# A helical minibinder against an Xre family regulator

## The starting design and its footprint

The starting design was a 90-residue minibinder that laid two helices against a DNA-binding Xre family transcriptional regulator from Actinomycetes.

Target sequence: MVELDYVWHLREIMAERGMFSTAELRPLLAARGVDLSPSQVYRLVVDKPERLSLRTLMALLDILGCAMHDLIEPLPARTVGE

Starting binder: SKERERVKRKIEEAEQMFKELVELRKEPGVPRKRLSKLFQDGLIVTHNFEQFLKNPGGREYLKKGNKLLEESEKEFEKLKKENEERKAAQ

Predicted starting complex, target first:
Amino acid sequence: MVELDYVWHLREIMAERGMFSTAELRPLLAARGVDLSPSQVYRLVVDKPERLSLRTLMALLDILGCAMHDLIEPLPARTVGE
Amino acid sequence: SKERERVKRKIEEAEQMFKELVELRKEPGVPRKRLSKLFQDGLIVTHNFEQFLKNPGGREYLKKGNKLLEESEKEFEKLKKENEERKAAQ
Repeated sequence: MVELDYVWHLREIMAERGMFSTAELRPLLAARGVDLSPSQVYRLVVDKPERLSLRTLMALLDILGCAMHDLIEPLPARTVGE
Repeated sequence: SKERERVKRKIEEAEQMFKELVELRKEPGVPRKRLSKLFQDGLIVTHNFEQFLKNPGGREYLKKGNKLLEESEKEFEKLKKENEERKAAQ
């Protein structure tokens, strides 16, 4: 079985942009039509999302001024023993 | 209150650590997973302190924020020391 994984860089990019609080992200997402609860925004930043809508992805790229590969870094596939 | 002002200063400490982390991230050879963990932990710290300031009866937020900030500062100092040692050995 092959395992696929990725690195989620949102936290690092936010810090590079002077955003040091998850609360700062919520109004920026709302301005772009993405209404997430405070808990959802917290998990989006602090955790690594298993699912992400394309609307949210596009909003994040616009907010951060970055390319998709800056935010989501695919990792080399790993073979897991069966 | 004195406790409220102390928490605000700890948020400033976390923000200063973030700024230093951004600079450290620019250097080659610094372990990416450890940097990522520090960014994650810093956001957890600021979140918990902000939650405490909004609801001072939430002592759990203060306790968690304090513990994680202390742990994060220790890990950050270790990472910086290892980085300086690596550079000196080059």

Nothing was measured in a lab: every structure and every effect described here was computed.

The binder's first helix set E15, F18 and K19 against the target's loop residue F20, while binder V22 and R25 met the target helix carrying E12, A15 and E16. The second helix ran from a salt bridge with target E73, past R11 and the F20–T22 stretch, to target Y42 and V46. Each variant put one mutation into the running best, initially this design, and was compared with it.

## Both helices along the target face

The first variant, H47I, was predicted to bind much more weakly. The binder's histidine had packed against target Y42, and with isoleucine the complex had no reliable placement. A side chain that branches close to the backbone may be a poor substitute for a flat, polar ring beside that tyrosine.

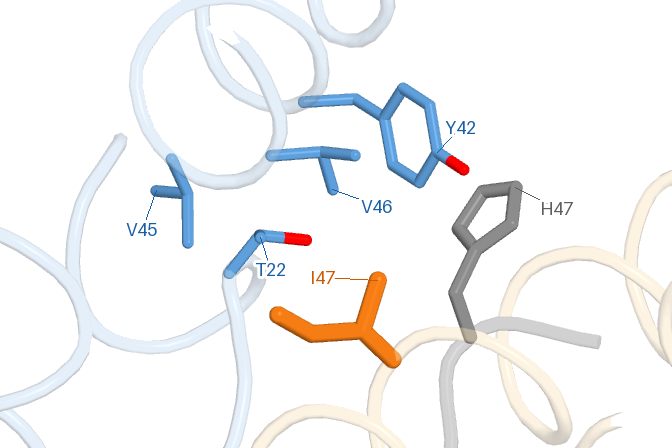
H47I near target T22, Y42, V45 and V46, with the old side chain in gray, the new one in orange and target residues in blue. Here and below, any dashes link polar atoms that lie close in one sampled model; the text goes by what most predictions agree on, which may be fewer bonds.

Predicted binding also fell steeply with L43R. The binder's leucine had sat among target R11, F20, S21 and T22, and the arginine variant found no convincing way to dock. Burying a positive charge there, close to the target's own arginine, was probably costly.

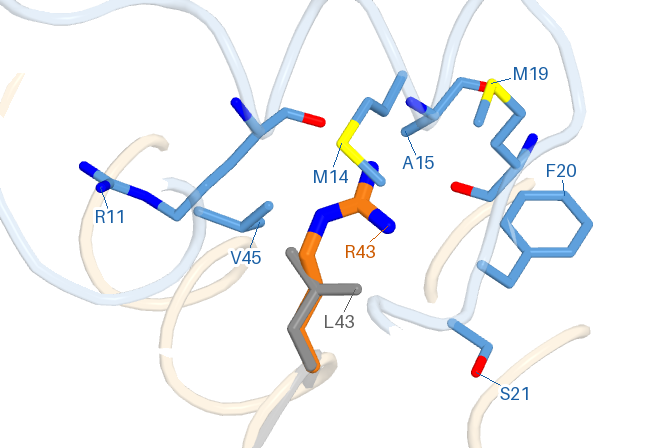
L43R laid onto the earlier design's pose, among target R11, M14, M19, F20 and V45.

F18Y added just a hydroxyl, yet was predicted to bind far more weakly. The binder's phenylalanine had rested against target F20, whereas the tyrosine left the arrangement of the two chains uncertain. The hydroxyl may have lacked room or a hydrogen-bonding partner.

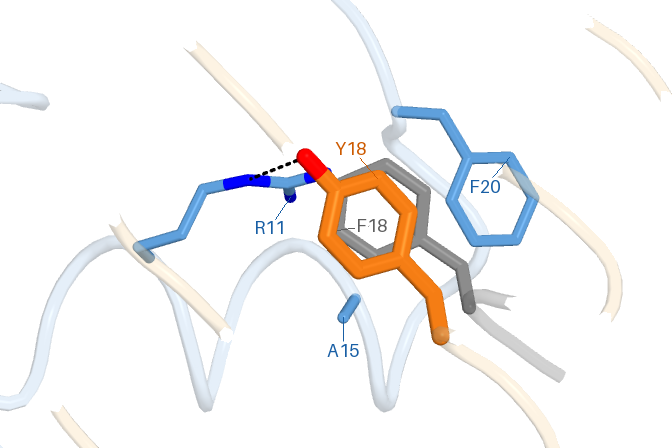
F18Y beside target R11, A15 and F20.

With V22H, the binder was again predicted to hold much more weakly. Its valine had fitted against target A15 and E16, and no dependable complex emerged with histidine. A larger, polar ring plausibly could not fit so close to the target helix.

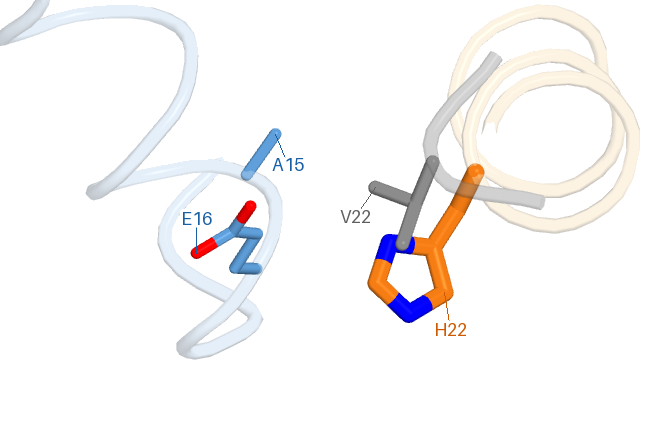
V22H facing target A15 and E16.

H47M was predicted to bind more weakly. Methionine kept the binder's contact with target Y42 and reached T22, V41 and V45 as well, but the whole binder shifted. Binder Q40 gained target E12, and binder L43 gained M14 and V45. Meanwhile, on the first helix, K19 lost target F20 and V22 lost both A15 and E16. The gains along one helix apparently did not repay the losses along the other.

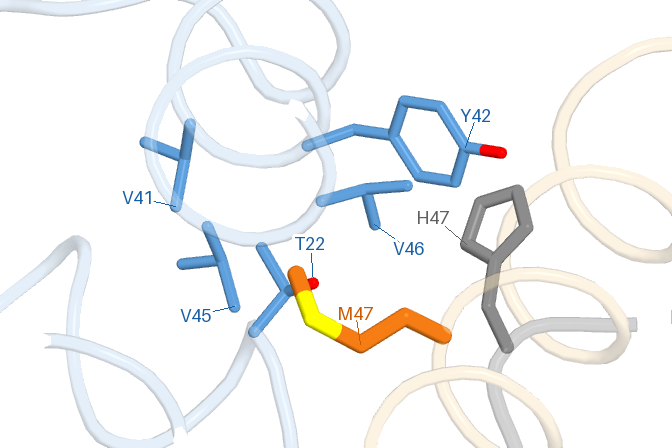
H47M among target T22, V41, Y42, V45 and V46.

Trimming the binder's valine with V22A gave weaker predicted binding. Alanine still touched target E16 but no longer reached A15, and binder L43 lost target T22. Together with the histidine result, this suggested a space suited to a compact side chain large enough to fill it.

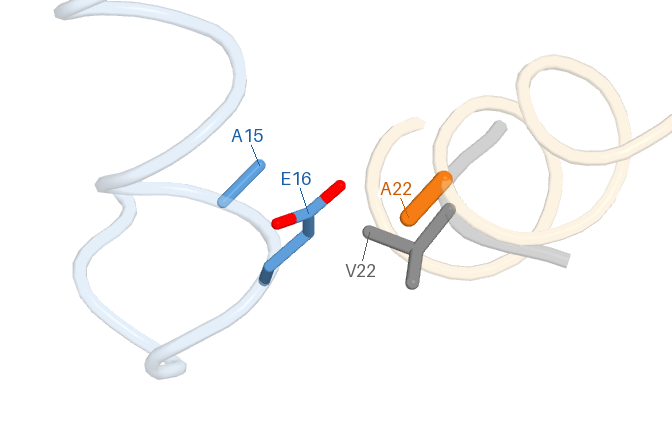
V22A opposite target A15 and E16.

The F39E variant was predicted to bind far more weakly. The binder's ring had covered target E12 and A15, and its replacement left no trustworthy docking arrangement. Glutamate removed a broad nonpolar surface and would have put a negative charge near E12, either of which could have hurt. The starting design remained the running best.

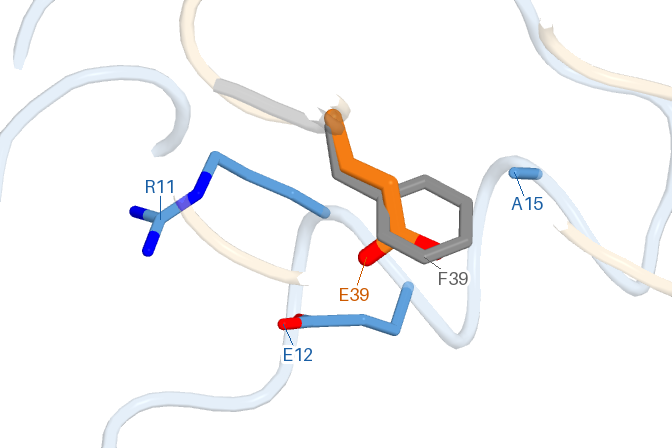
F39E laid onto the earlier design's pose, near target R11, E12 and A15.

## Around target F20 and its flanking helices

T46I was predicted to bind more tightly and became the running best. The binder's threonine had hydrogen-bonded to the backbone of target F20, whereas isoleucine packed against that residue. Binder L43 also lost its contact with target T22. Nonpolar cover for F20 seemed to be worth more than the hydrogen bond it displaced.

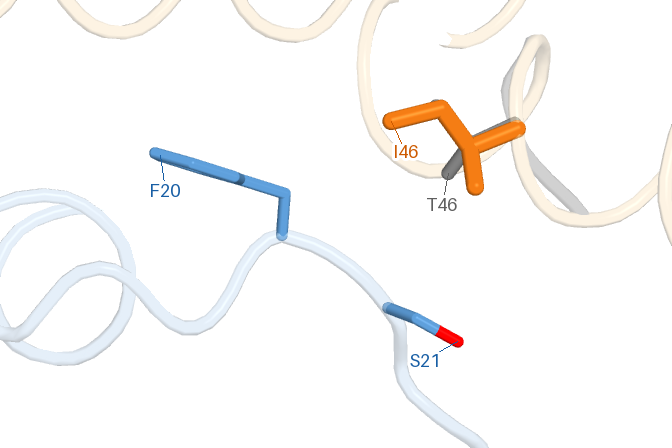
T46I next to target F20 and S21.

On this new background, H47W was predicted to bind more weakly. Tryptophan packed against target Y42 just as the binder's histidine had, so the contacts did not explain the decline. Since isoleucine and methionine had also fallen short, histidine's modest size or polarity may have mattered.

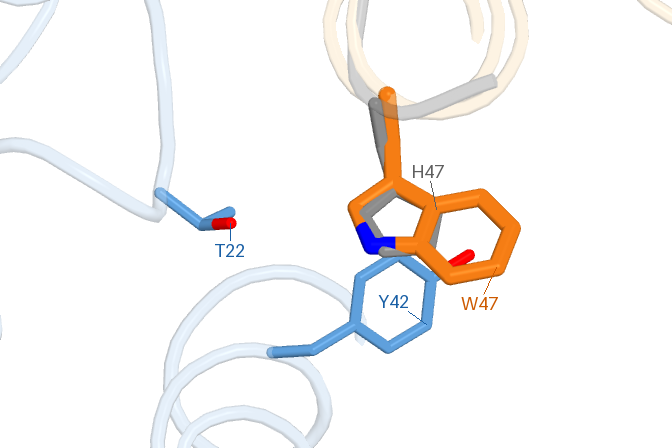
H47W alongside target T22 and Y42.

F39L led to much weaker predicted binding. The packing of the binder's phenylalanine on target E12 and A15 gave way to a complex that could not be placed with confidence. Leucine is uncharged, so repulsion could not account for both results at this position. The common factor was loss of the broad aromatic ring.

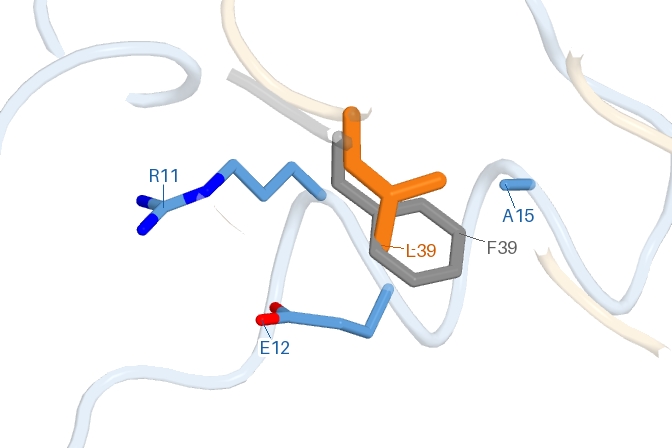
F39L near target R11, E12 and A15.

The binder carrying L43N was predicted to bind far more weakly. Leucine had been packing against target R11, F20 and S21, and asparagine yielded no credible binding arrangement. The two are similar in size, which, alongside the arginine result, suggested that this site needed a nonpolar occupant.

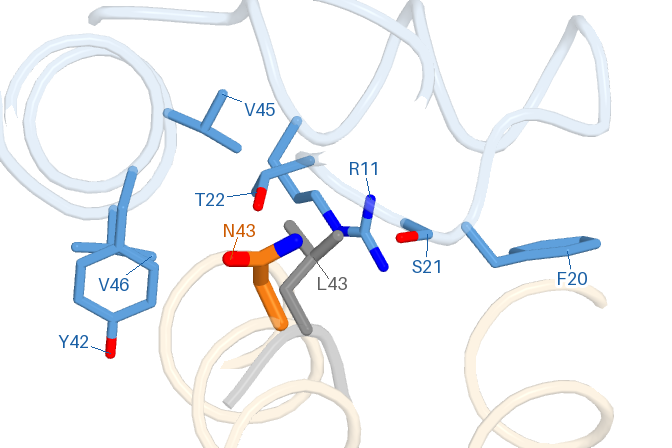
L43N surrounded by target R11, F20, S21, T22 and V45.

## The edge at target E73

Reversing a charge with R32E was predicted to weaken binding. The binder's arginine had formed a salt bridge with E73 on a target strand, while glutamate made no lasting contact with the target. That ion pair probably contributed despite its peripheral position, although repulsion between the two glutamates could also have played a part.

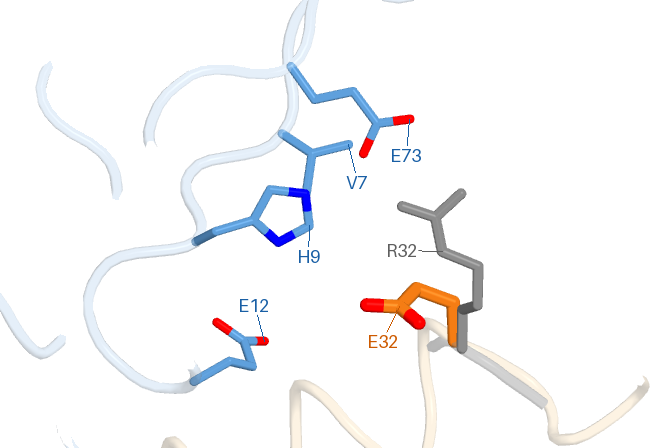
R32E with target V7, H9, E12 and E73.

## Target R11, V46 and the F20 loop

F18Y, now made in the presence of binder I46, was once more predicted to bind much more weakly. In the running best, the phenylalanine touched target A15 as well as F20, and the tyrosine variant had no well-defined placement. The repeat strengthened the inference that this nonpolar spot could not accommodate a hydroxyl.

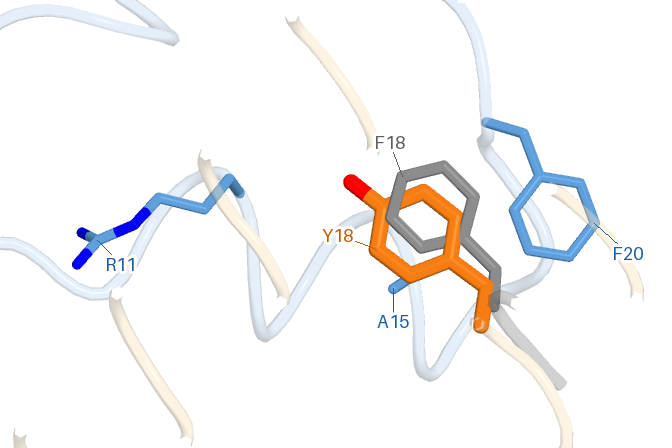
F18Y in the T46I background, beside target R11, A15 and F20.

Q40H left predicted binding essentially unchanged and was not kept. The binder's glutamine had packed against target R11 and hydrogen-bonded to the backbone of V46, while histidine packed against both. The new packing may have roughly offset the lost bond.

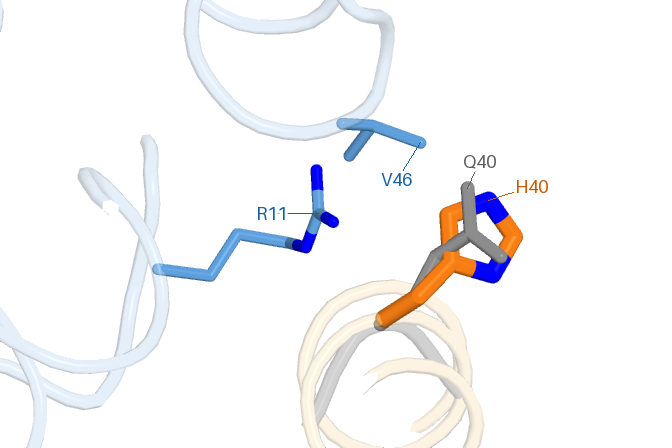
Q40H between target R11 and V46.

Q40K was predicted to bind more tightly, and it joined T46I in the running best. Lysine likewise gave up the binder's backbone hydrogen bond and packed against target R11 and V46. Histidine had touched the same residues, so the contacts alone did not account for the gain. Lysine's long, flexible chain may have fitted better while leaving its charge in solvent.

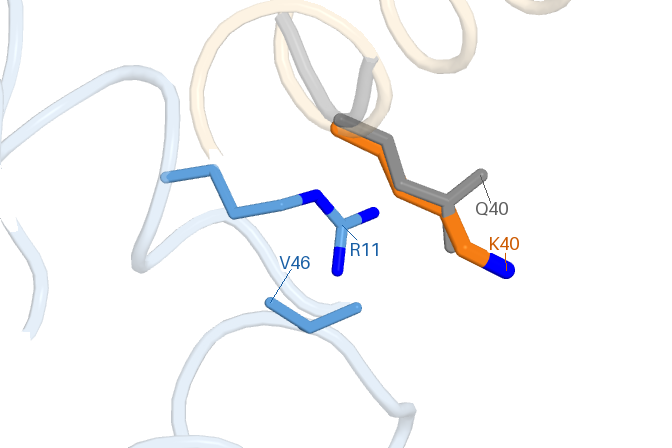
Q40K between target R11 and V46.

Tighter binding was predicted for L43F, which was carried forward with T46I and Q40K. The binder's leucine had contacted target R11, F20 and S21; phenylalanine kept these and extended to M14, M19, T22 and V45. Binder S36 lost its hydrogen bond to target E12. The larger ring appeared to fill a partly hydrophobic pocket that leucine had underfilled, consistent with the poor showing of arginine and asparagine.

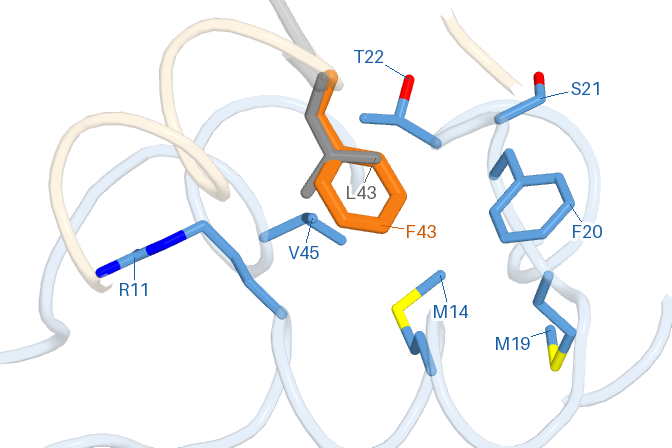
L43F among target R11, M14, M19, F20, S21, T22 and V45.

K19F was predicted to bind about as tightly as the running best, so the binder kept its lysine. Both side chains packed against target F20, and the ring found no additional partner. Lysine's hydrocarbon stem may already have supplied what this position could offer.

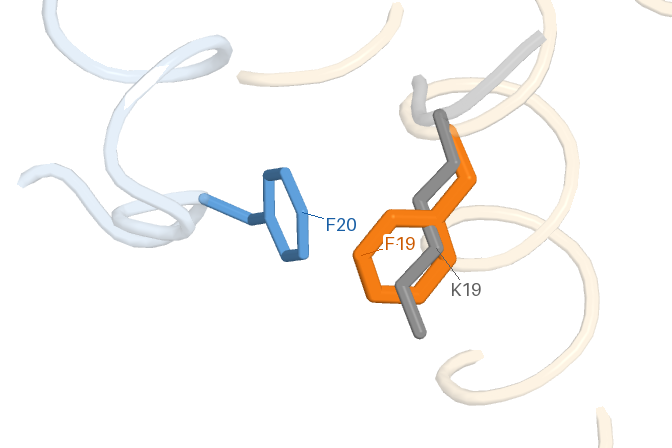
K19F against target F20.

## What this target wants

The best design overall combined T46I, Q40K and L43F, all on the second helix. It was predicted to bind much more tightly than the starting design, with a confidently modelled interface.

Final binder: SKERERVKRKIEEAEQMFKELVELRKEPGVPRKRLSKLFKDGFIVIHNFEQFLKNPGGREYLKKGNKLLEESEKEFEKLKKENEERKAAQ

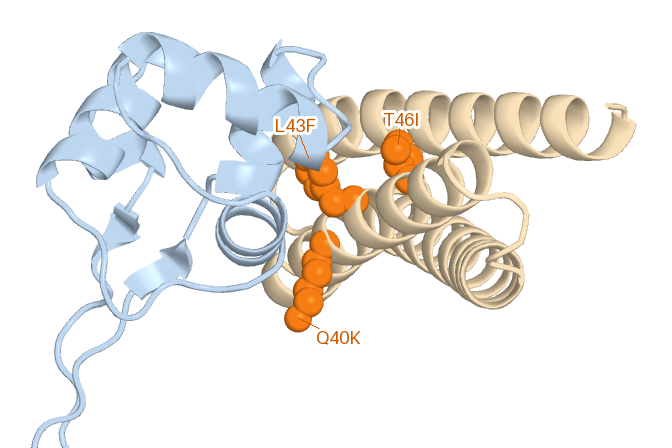
The whole final complex, with the target in pale blue, the binder in pale orange and the side chains that differ from the start as orange spheres.

The predictions favored nonpolar packing around the target's F20 loop and the adjoining helix. At the centre, binder position 43 did best with phenylalanine, reaching toward target M14, M19 and V45. Isoleucine at binder 46 covered target F20, phenylalanine at 18 met target A15 and F20, and phenylalanine at 39 lay over target E12 and A15. Binder 22 favored the compact bulk of valine.

Around that core, the predictions favored lysine at binder 40 against target R11 and V46, histidine at 47 against target Y42, and arginine at 32 paired with target E73. Binder 19 accepted lysine or phenylalanine. The polar contacts of binder R25, S36 and E50 were present in the final model but never tested by mutation.

The binder changes to avoid, by these predictions, were polar or charged residues at 43, a hydroxyl on the ring at 18, glutamate or leucine at 39, alanine or histidine at 22, a negative charge at 32, and the hydrophobic replacements tried at 47. Extra contacts were no guarantee of tighter predicted binding, particularly when they came with the first helix losing part of its hold on the target.